Engineer: The target is a DNA-binding transcriptional regulator, an XRE-family HTH domain from Oceanospirillaceae.
Target sequence: MGMSISVSEKIRAIRDSEGMGRKAFADKLGISQRTLESIENKGTDPSSSILKAICKGYPAYTFWLTLDTVNPEIGQISPELKETASEYGKTGTDTE
Starting binder sequence: MSEEEEKEIEELLKKIEELLKELYKRFDEMDDEGSDEDDREIAKILEKIANYQIQLDRKLAEAQ

Predicted structure:
């Protein structure tokens, strides 16, 4: 296993990948900006309620955040994968 | 890749998708209060997904 990052670092990376400031991100997810700052700046472990909110608001990162893996075939990505690939559509599809 | 390998891969993807749907159903059923039982059920679902994902990764590596 190469270098792995903490859950707190993953949350910041998701927020950065979505181009959002902390206030906007917290407001969208219904979580406290103060709590988000504690997670990102102090590395505080997020509660299950916080993880649930992020997974519901940004479902494409669920595997990466909770399992440290991706599965693009079912739309499960990471910020790095989003940056290097088109995440808005399937590449090549057969019509029925 | 053989037709049998393609079917196995499709079955694994289907199982993972079904578990992901179950995961979100559990998220919707949890209130802010939550419970230790809810957390344990979420962890079990995540563990199953991880195990199927490992099997899927192995099958993909064997196919190519």
């Amino acid at each position: 296993m190469g270098m792995s990052i903490s859950v707190s670092e993953k949350i910041r990376a998701i927020r950065d990948s979505e181009g959002m400031g902390r206030k906007a991100f917290a407001d969208k997810l219904g979580i406290s900006q103060r709590t988000l700052e504690s997670i990102e700046n102090k590395g505080t472990d997020p509660s299950s309620s916080i993880l649930k909110a992020i997974c519901k608001g940004y479902p494409a990162y669920t595997f990466w955040l909770t399992l440290d893996t991706v599965n693009p075939e079912i739309g499960q990505i990471s910020p790095e994968l989003k940056e290097t690939a088109s995440e808005y559509g399937k590449t090549g599809t057969d019509t029925e | 890749m053989s037709e049998e390998e393609e079917k196995e891969i499709e079955e694994l993807l289907k199982k993972i998708e079904e578990l992901l749907k179950e995961l979100y159903k559990r998220f919707d059923e949890m209130d802010d209060e939550g419970s230790d039982e809810d957390d344990r059920e979420i962890a079990k679902i995540l563990e199953k997904i991880a195990n199927y994902q490992i099997q899927l990764d192995r099958k993909l590596a064997e196919a190519q």
The structures and the changes in binding discussed here are a computational model's predictions, not observations. The first variant carries L56Y, in the binder's second helix. What does L56 touch, and what follows from the substitution?

Analyst: L56 only grazes the target's N71. With tyrosine there, the variant is predicted to improve binding, so L56Y enters the working design. Y56 sits lightly against target N71 and E73, while the binder's L13 gains packing on target I74. Tyrosine is larger and carries a polar hydroxyl, which may suit this polar edge better than leucine, though such light contacts explain the gain only in part.

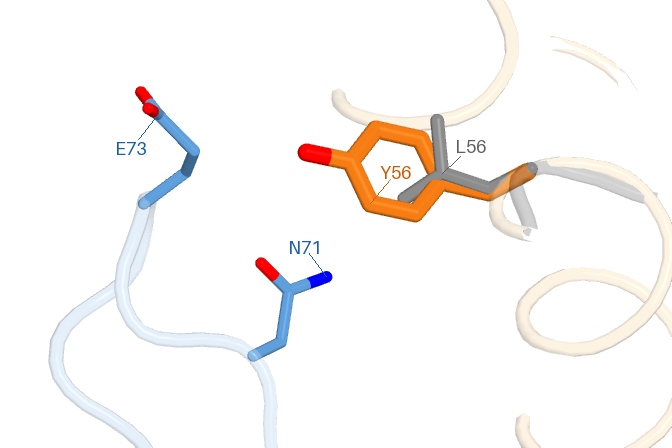
L56Y in close-up, with the old side chain in gray, the new one in orange and the target's N71 and E73 in blue. Only one of the repeated predictions is pictured each time, with dashes for its possible hydrogen bonds; only those that persist from model to model count as bonds in the text.

Engineer: Next is I49L, also in helix 2. What is I49 doing?

Analyst: It packs on the target's F63 and L67. The substitution leaves predicted binding about level, and the working design keeps isoleucine. L49 still packs on F63 but no longer on L67. Both side chains are nonpolar and equal in size, which probably accounts for the small effect.

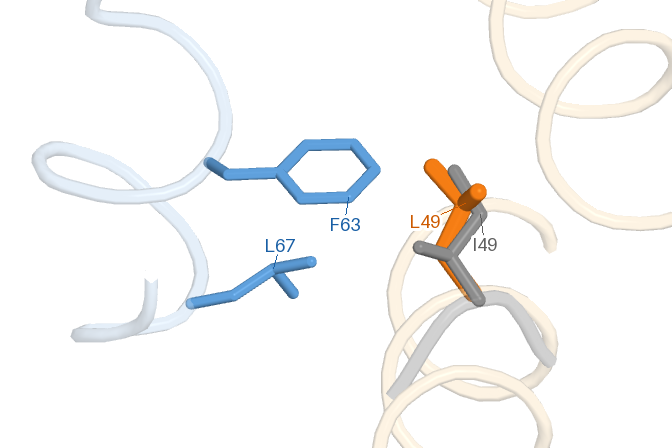
I49L beside the target's F63 and L67.

Engineer: On helix 1, E17D shortens an acidic side chain. What does that do?

Analyst: E17 lies against target I74. No real change in binding is predicted, so E17 stays. D17 keeps the I74 contact; elsewhere, the binder's Q53 picks up packing on target T69 and its M30 loses packing on K52. The charge is the same in both residues, and the shorter side chain still reaches I74, so a level result is plausible.

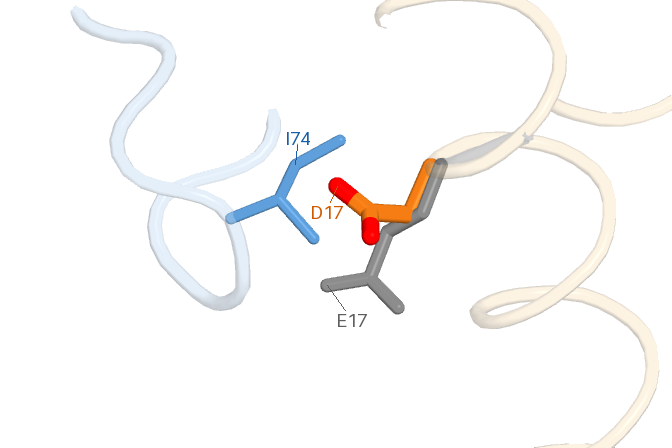
E17D beside the target's I74.

Engineer: The next variant joins two helix 2 substitutions, L46F/I49K. What do the original residues hold?

Analyst: L46 packs on the target's T66 and L67, and I49 on F63 and L67. Together the substitutions are predicted to impair binding severely, and neither is kept. The model cannot place this variant with confidence, so there are no new contacts to interpret. A likely contributor is the lysine, which brings a positive charge to a largely nonpolar patch, but the pair doesn't show how much each substitution costs.

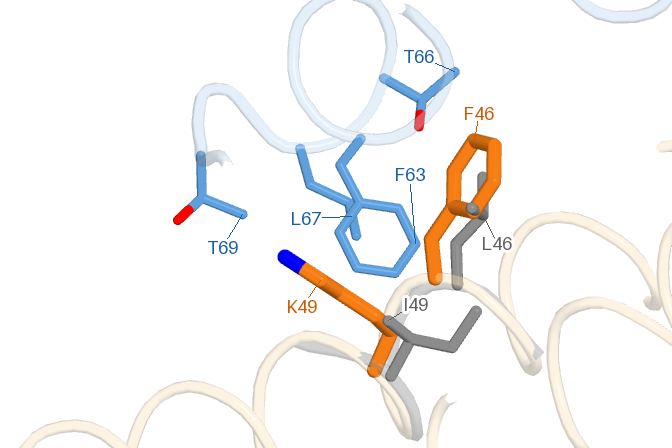
L46F/I49K laid onto the earlier design's pose, near the target's F63, T66, L67 and T69.

Engineer: What about L46V alone, which trims that leucine?

Analyst: The starting point is again L46 against target T66 and L67. Here the modelled interface deteriorates, plainly but not drastically, and L46 remains. V46 still packs on both residues. Around it, the binder's Y24 gains packing on target C55, the backbone of D32 gains a hydrogen bond to S49, and L13 loses I74. Valine's smaller size may leave the patch less well filled, but the contacts alone don't explain the loss.

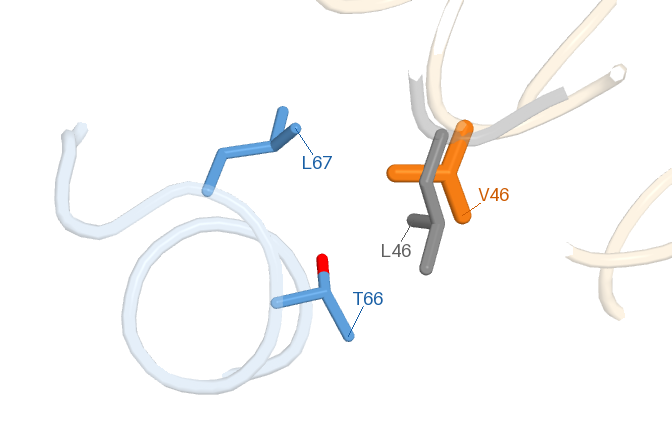
L46V beside the target's T66 and L67.

Engineer: L23Q/L46G changes one residue in each helix. How do the two compare as contacts?

Analyst: L23 makes only a slight contact with the target's T62, whereas L46 packs firmly on T66 and L67. The variant is predicted to bind far more weakly, and the working design is unchanged. Q23 still grazes T62, but G46 merely brushes L67 and loses T66; Q53 gains packing on T69. Glycine has no side chain to cover the nonpolar patch, which probably matters, although L23Q cannot be cleared of blame.

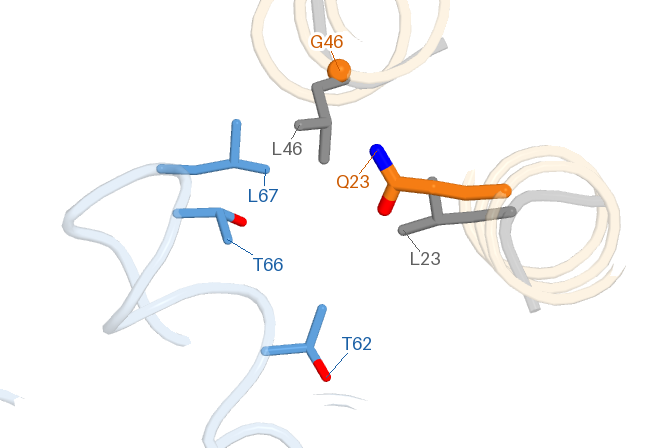
L23Q/L46G, with the target's T62, T66 and L67.

Engineer: A50G removes a methyl group from helix 2. Is A50 in contact?

Analyst: Only marginally, with the target's L67. Predicted binding holds steady, and alanine stays. G50 keeps the same faint contact, while M30 loses its packing on target K52. Losing one methyl group at so light a contact would be expected to matter little.

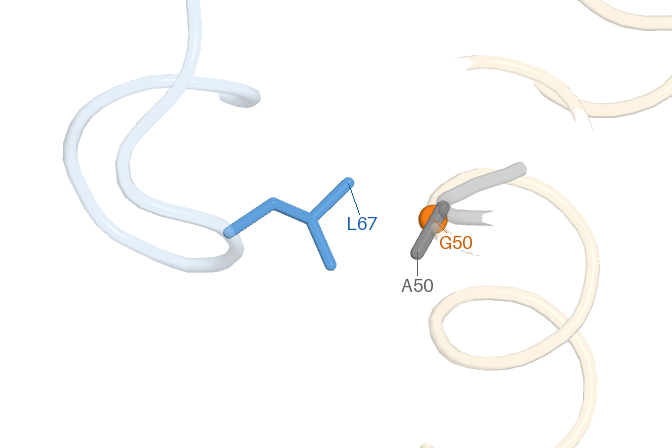
A50G beside the target's L67.

Engineer: Now L46W/Q53I, both in helix 2. What does Q53 contribute?

Analyst: Its side chain hydrogen-bonds to the target's N71 and to the backbone of V70, and it also packs on N71; L46 covers T66 and L67. With both replaced, the modelled interface deteriorates badly, and the working design stands. No reliable placement emerges for this variant. Isoleucine's side chain cannot hydrogen-bond, so those links would be lost, but the tryptophan may be just as much at fault.

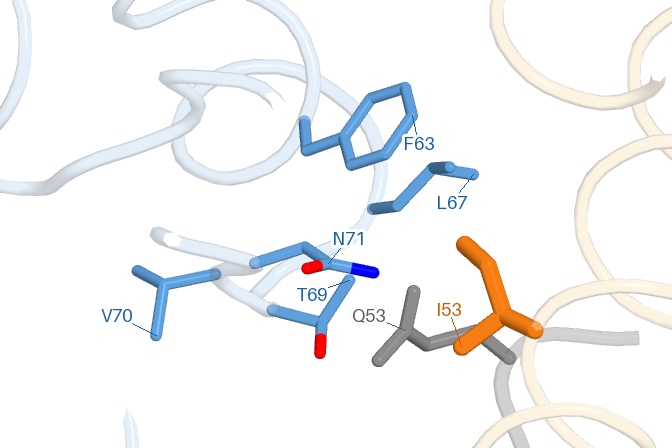
Q53I, from the L46W/Q53I variant, near the target's F63, L67, T69, V70 and N71.

Engineer: Back to position 49 with I49V. Does a smaller side chain matter there?

Analyst: I49 packs on target F63 and L67, and V49 is predicted to bind about as well. The isoleucine is retained. Valine keeps both contacts, and its nonpolar character probably suffices despite the lost bulk.

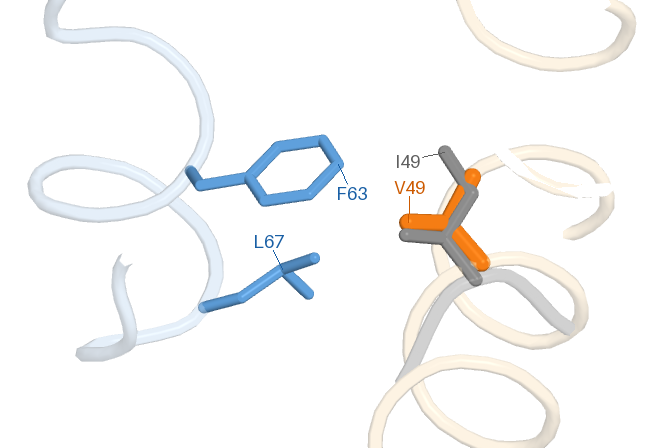
I49V beside the target's F63 and L67.

Engineer: I16F puts an aromatic ring on helix 1. What is I16's role?

Analyst: I16 packs on the target's F63. Phenylalanine here is predicted to impair binding, so I16 stays. F16 does reach both F63 and I74, but its neighbors shift: E17 loses its packing on I74, and Q53 trades packing on N71 for packing on T69. The larger ring may be crowding nearby contacts, so what it gains directly doesn't pay off.

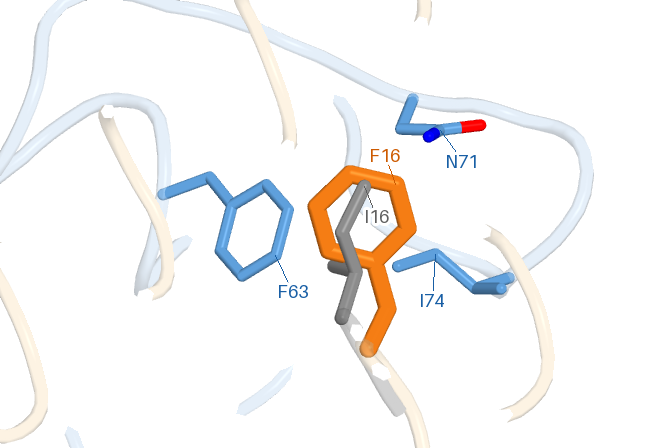
I16F, with the target's F63, N71 and I74.

Engineer: Y24F/I54R combines a helix 1 substitution with one in helix 2. What do Y24 and I54 touch?

Analyst: Y24 packs on the target's P59 and T62, and its side chain hydrogen-bonds to T62 and to the backbone of P59. I54 has no steady contact. The pair is predicted to improve binding, and both substitutions join the working design. F24 gives up the hydrogen bonds but packs on C55, K56, P59 and T62; R54 still touches nothing steadily. The broader nonpolar packing may outweigh the lost hydroxyl, but the contacts cannot rule out a share for I54R.

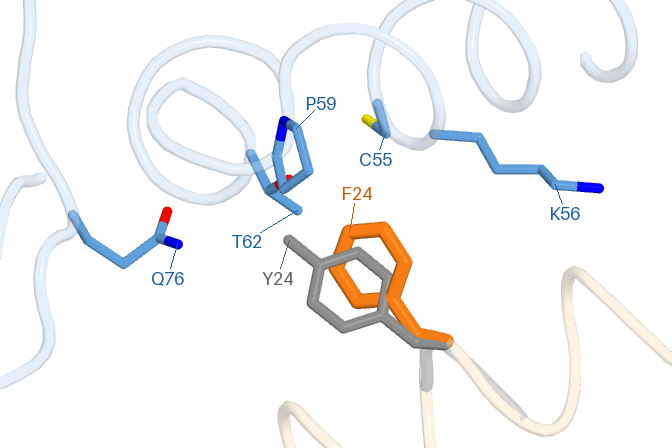
Y24F, from the Y24F/I54R variant, with the target's C55, K56, P59, T62 and Q76.

Engineer: S35T is in the loop between the helices. Is that residue near the target?

Analyst: S35 makes no steady contact, and neither does T35. Predicted binding is essentially unchanged, and serine remains. The two side chains are both small, polar and uncharged, so little difference is expected away from the interface.

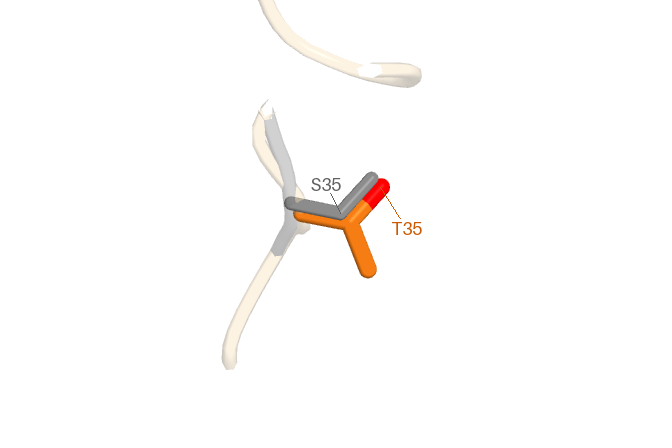
S35T, with no target residue close enough to be drawn.

Engineer: L46E/Q53F returns to two helix 2 positions. What is at stake?

Analyst: L46's packing on target T66 and L67, and Q53's hydrogen bond to and packing on N71. The variant is predicted to lose much of its binding, and neither substitution is adopted. The model gives it no dependable pose. Glutamate puts a negative charge where a nonpolar side chain had packed, a probable problem, but Q53F also removes a hydrogen-bonding side chain, and the two effects cannot be separated.

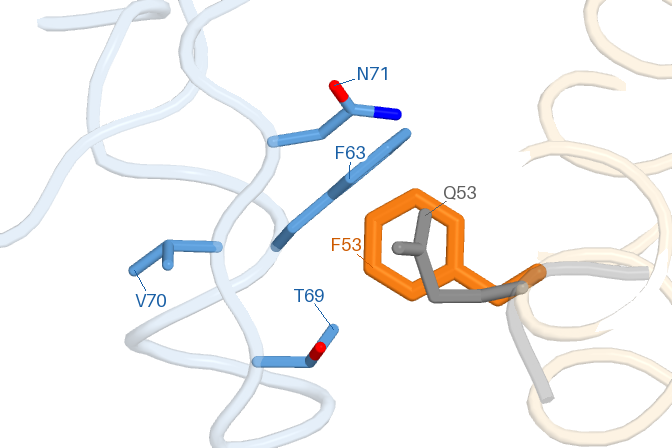
Q53F, from the L46E/Q53F variant, near the target's F63, T69, V70 and N71.

Engineer: Then L46I, a nonpolar swap. Does it preserve the contacts?

Analyst: It does: like L46, I46 packs on the target's T66 and L67. Even so, binding is predicted to weaken, and leucine keeps its place. The two residues are equal in size, so volume alone cannot be the reason. The different branching may fit less well, but the listed contacts don't show why.

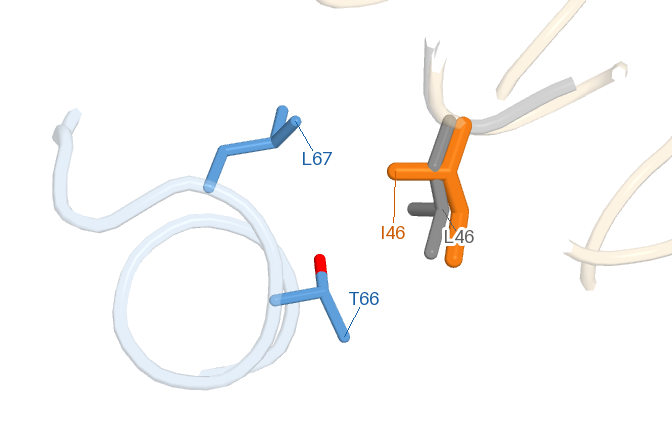
L46I beside the target's T66 and L67.

Engineer: E17R/Q53M reverses a charge on helix 1 and replaces the glutamine on helix 2. What changes?

Analyst: E17 packs on target I74, while Q53 hydrogen-bonds to N71 and packs on it. Overall, predicted binding stays about where it was, and the working design is not altered. R17 still packs on I74. M53 loses the hydrogen bond but packs on F63, T69 and N71. D32's backbone gains a hydrogen bond to S49, and L13 loses I74. Methionine's added nonpolar packing may offset the lost hydrogen bond, although a level result for a pair can hide opposing effects.

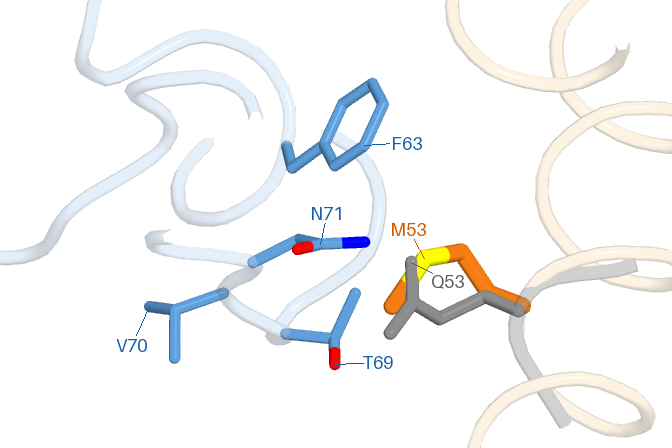
Q53M, from the E17R/Q53M variant, with the target's F63, T69, V70 and N71.

Engineer: F24K/F27E replaces two aromatic residues on helix 1. What do they cover?

Analyst: F24 packs on the target's C55, K56, P59 and T62; F27 packs on K52, C55 and K56. Replacing both is predicted to impair binding drastically, and both phenylalanines stay. No confident arrangement is found. Swapping two nonpolar rings for charged side chains probably strips away much of the packing here, though the share due to each is unknown.

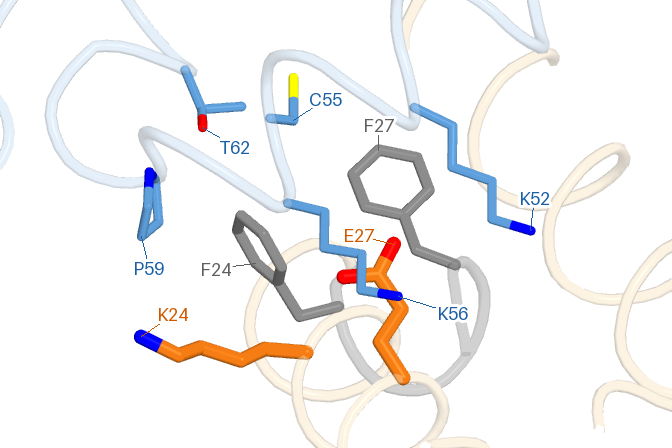
F24K/F27E, with the target's K52, C55, K56, P59 and T62.

Engineer: G34A adds a methyl group in the loop. Does it reach the target?

Analyst: G34 has no steady contact; A34 lightly touches the target's S48 and S49. Predicted binding barely moves, and glycine is kept. D32's backbone also gains a hydrogen bond to S49. So small a nonpolar group beside two polar serines probably has little to offer.

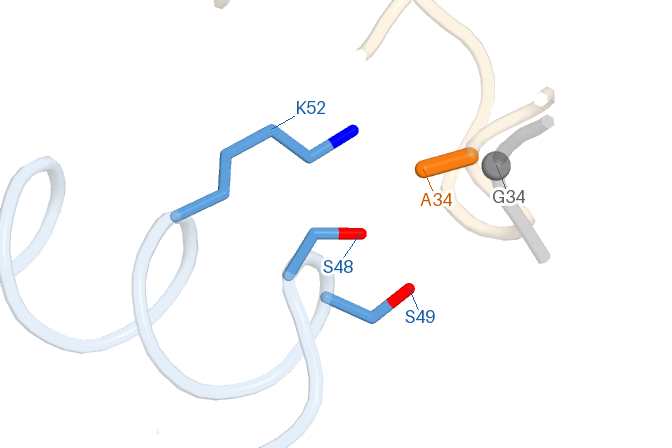
G34A, with the target's S48, S49 and K52.

Engineer: Which design is the overall best, then?

Analyst: The one carrying L56Y and Y24F/I54R, which is predicted to bind far better than the starting design.
Final binder sequence: MSEEEEKEIEELLKKIEELLKELFKRFDEMDDEGSDEDDREIAKILEKIANYQRQYDRKLAEAQ

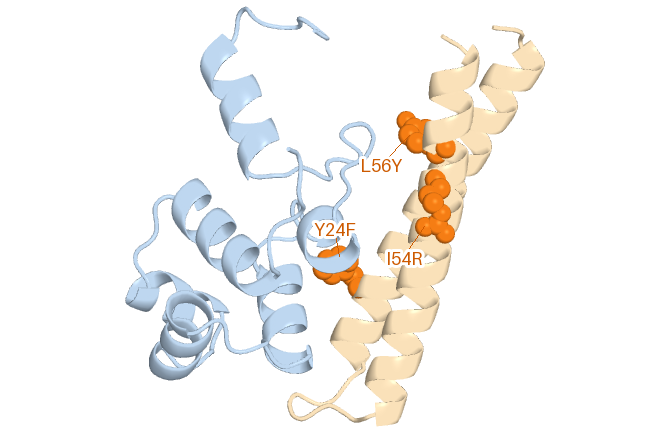
The whole final complex, with the target in pale blue, the binder in pale orange and the side chains that differ from the start as orange spheres.

Engineer: What does this target want from a binder?

Analyst: The predictions favor a nonpolar core across both helices. Position 46, against target T66 and L67, is the most demanding: leucine is preferred, since valine and isoleucine each weaken the modelled interface, and every pair that replaces L46 fares far worse. Position 49 is more forgiving among isoleucine, leucine and valine, but lysine there is suspect, having been tried only alongside L46F. At 16, isoleucine is favored over phenylalanine against F63.

Around C55, K56, P59 and T62, aromatic residues at 24 and 27 look valuable, and charged ones are best avoided, though those were tested only together. Phenylalanine at 24 appears in the best design, but its benefit is not isolated from I54R. D28 forms a salt bridge with target K56 and D39 a hydrogen bond with S48; neither was varied, so keeping them is simply prudent.

At the N71 edge, position 53 can use glutamine's hydrogen bond or, apparently, methionine's packing, while tyrosine at 56 is favored over leucine. Position 17 tolerates aspartate and, in a pair, arginine. The small loop changes at 34 and 35 offer no predicted gain.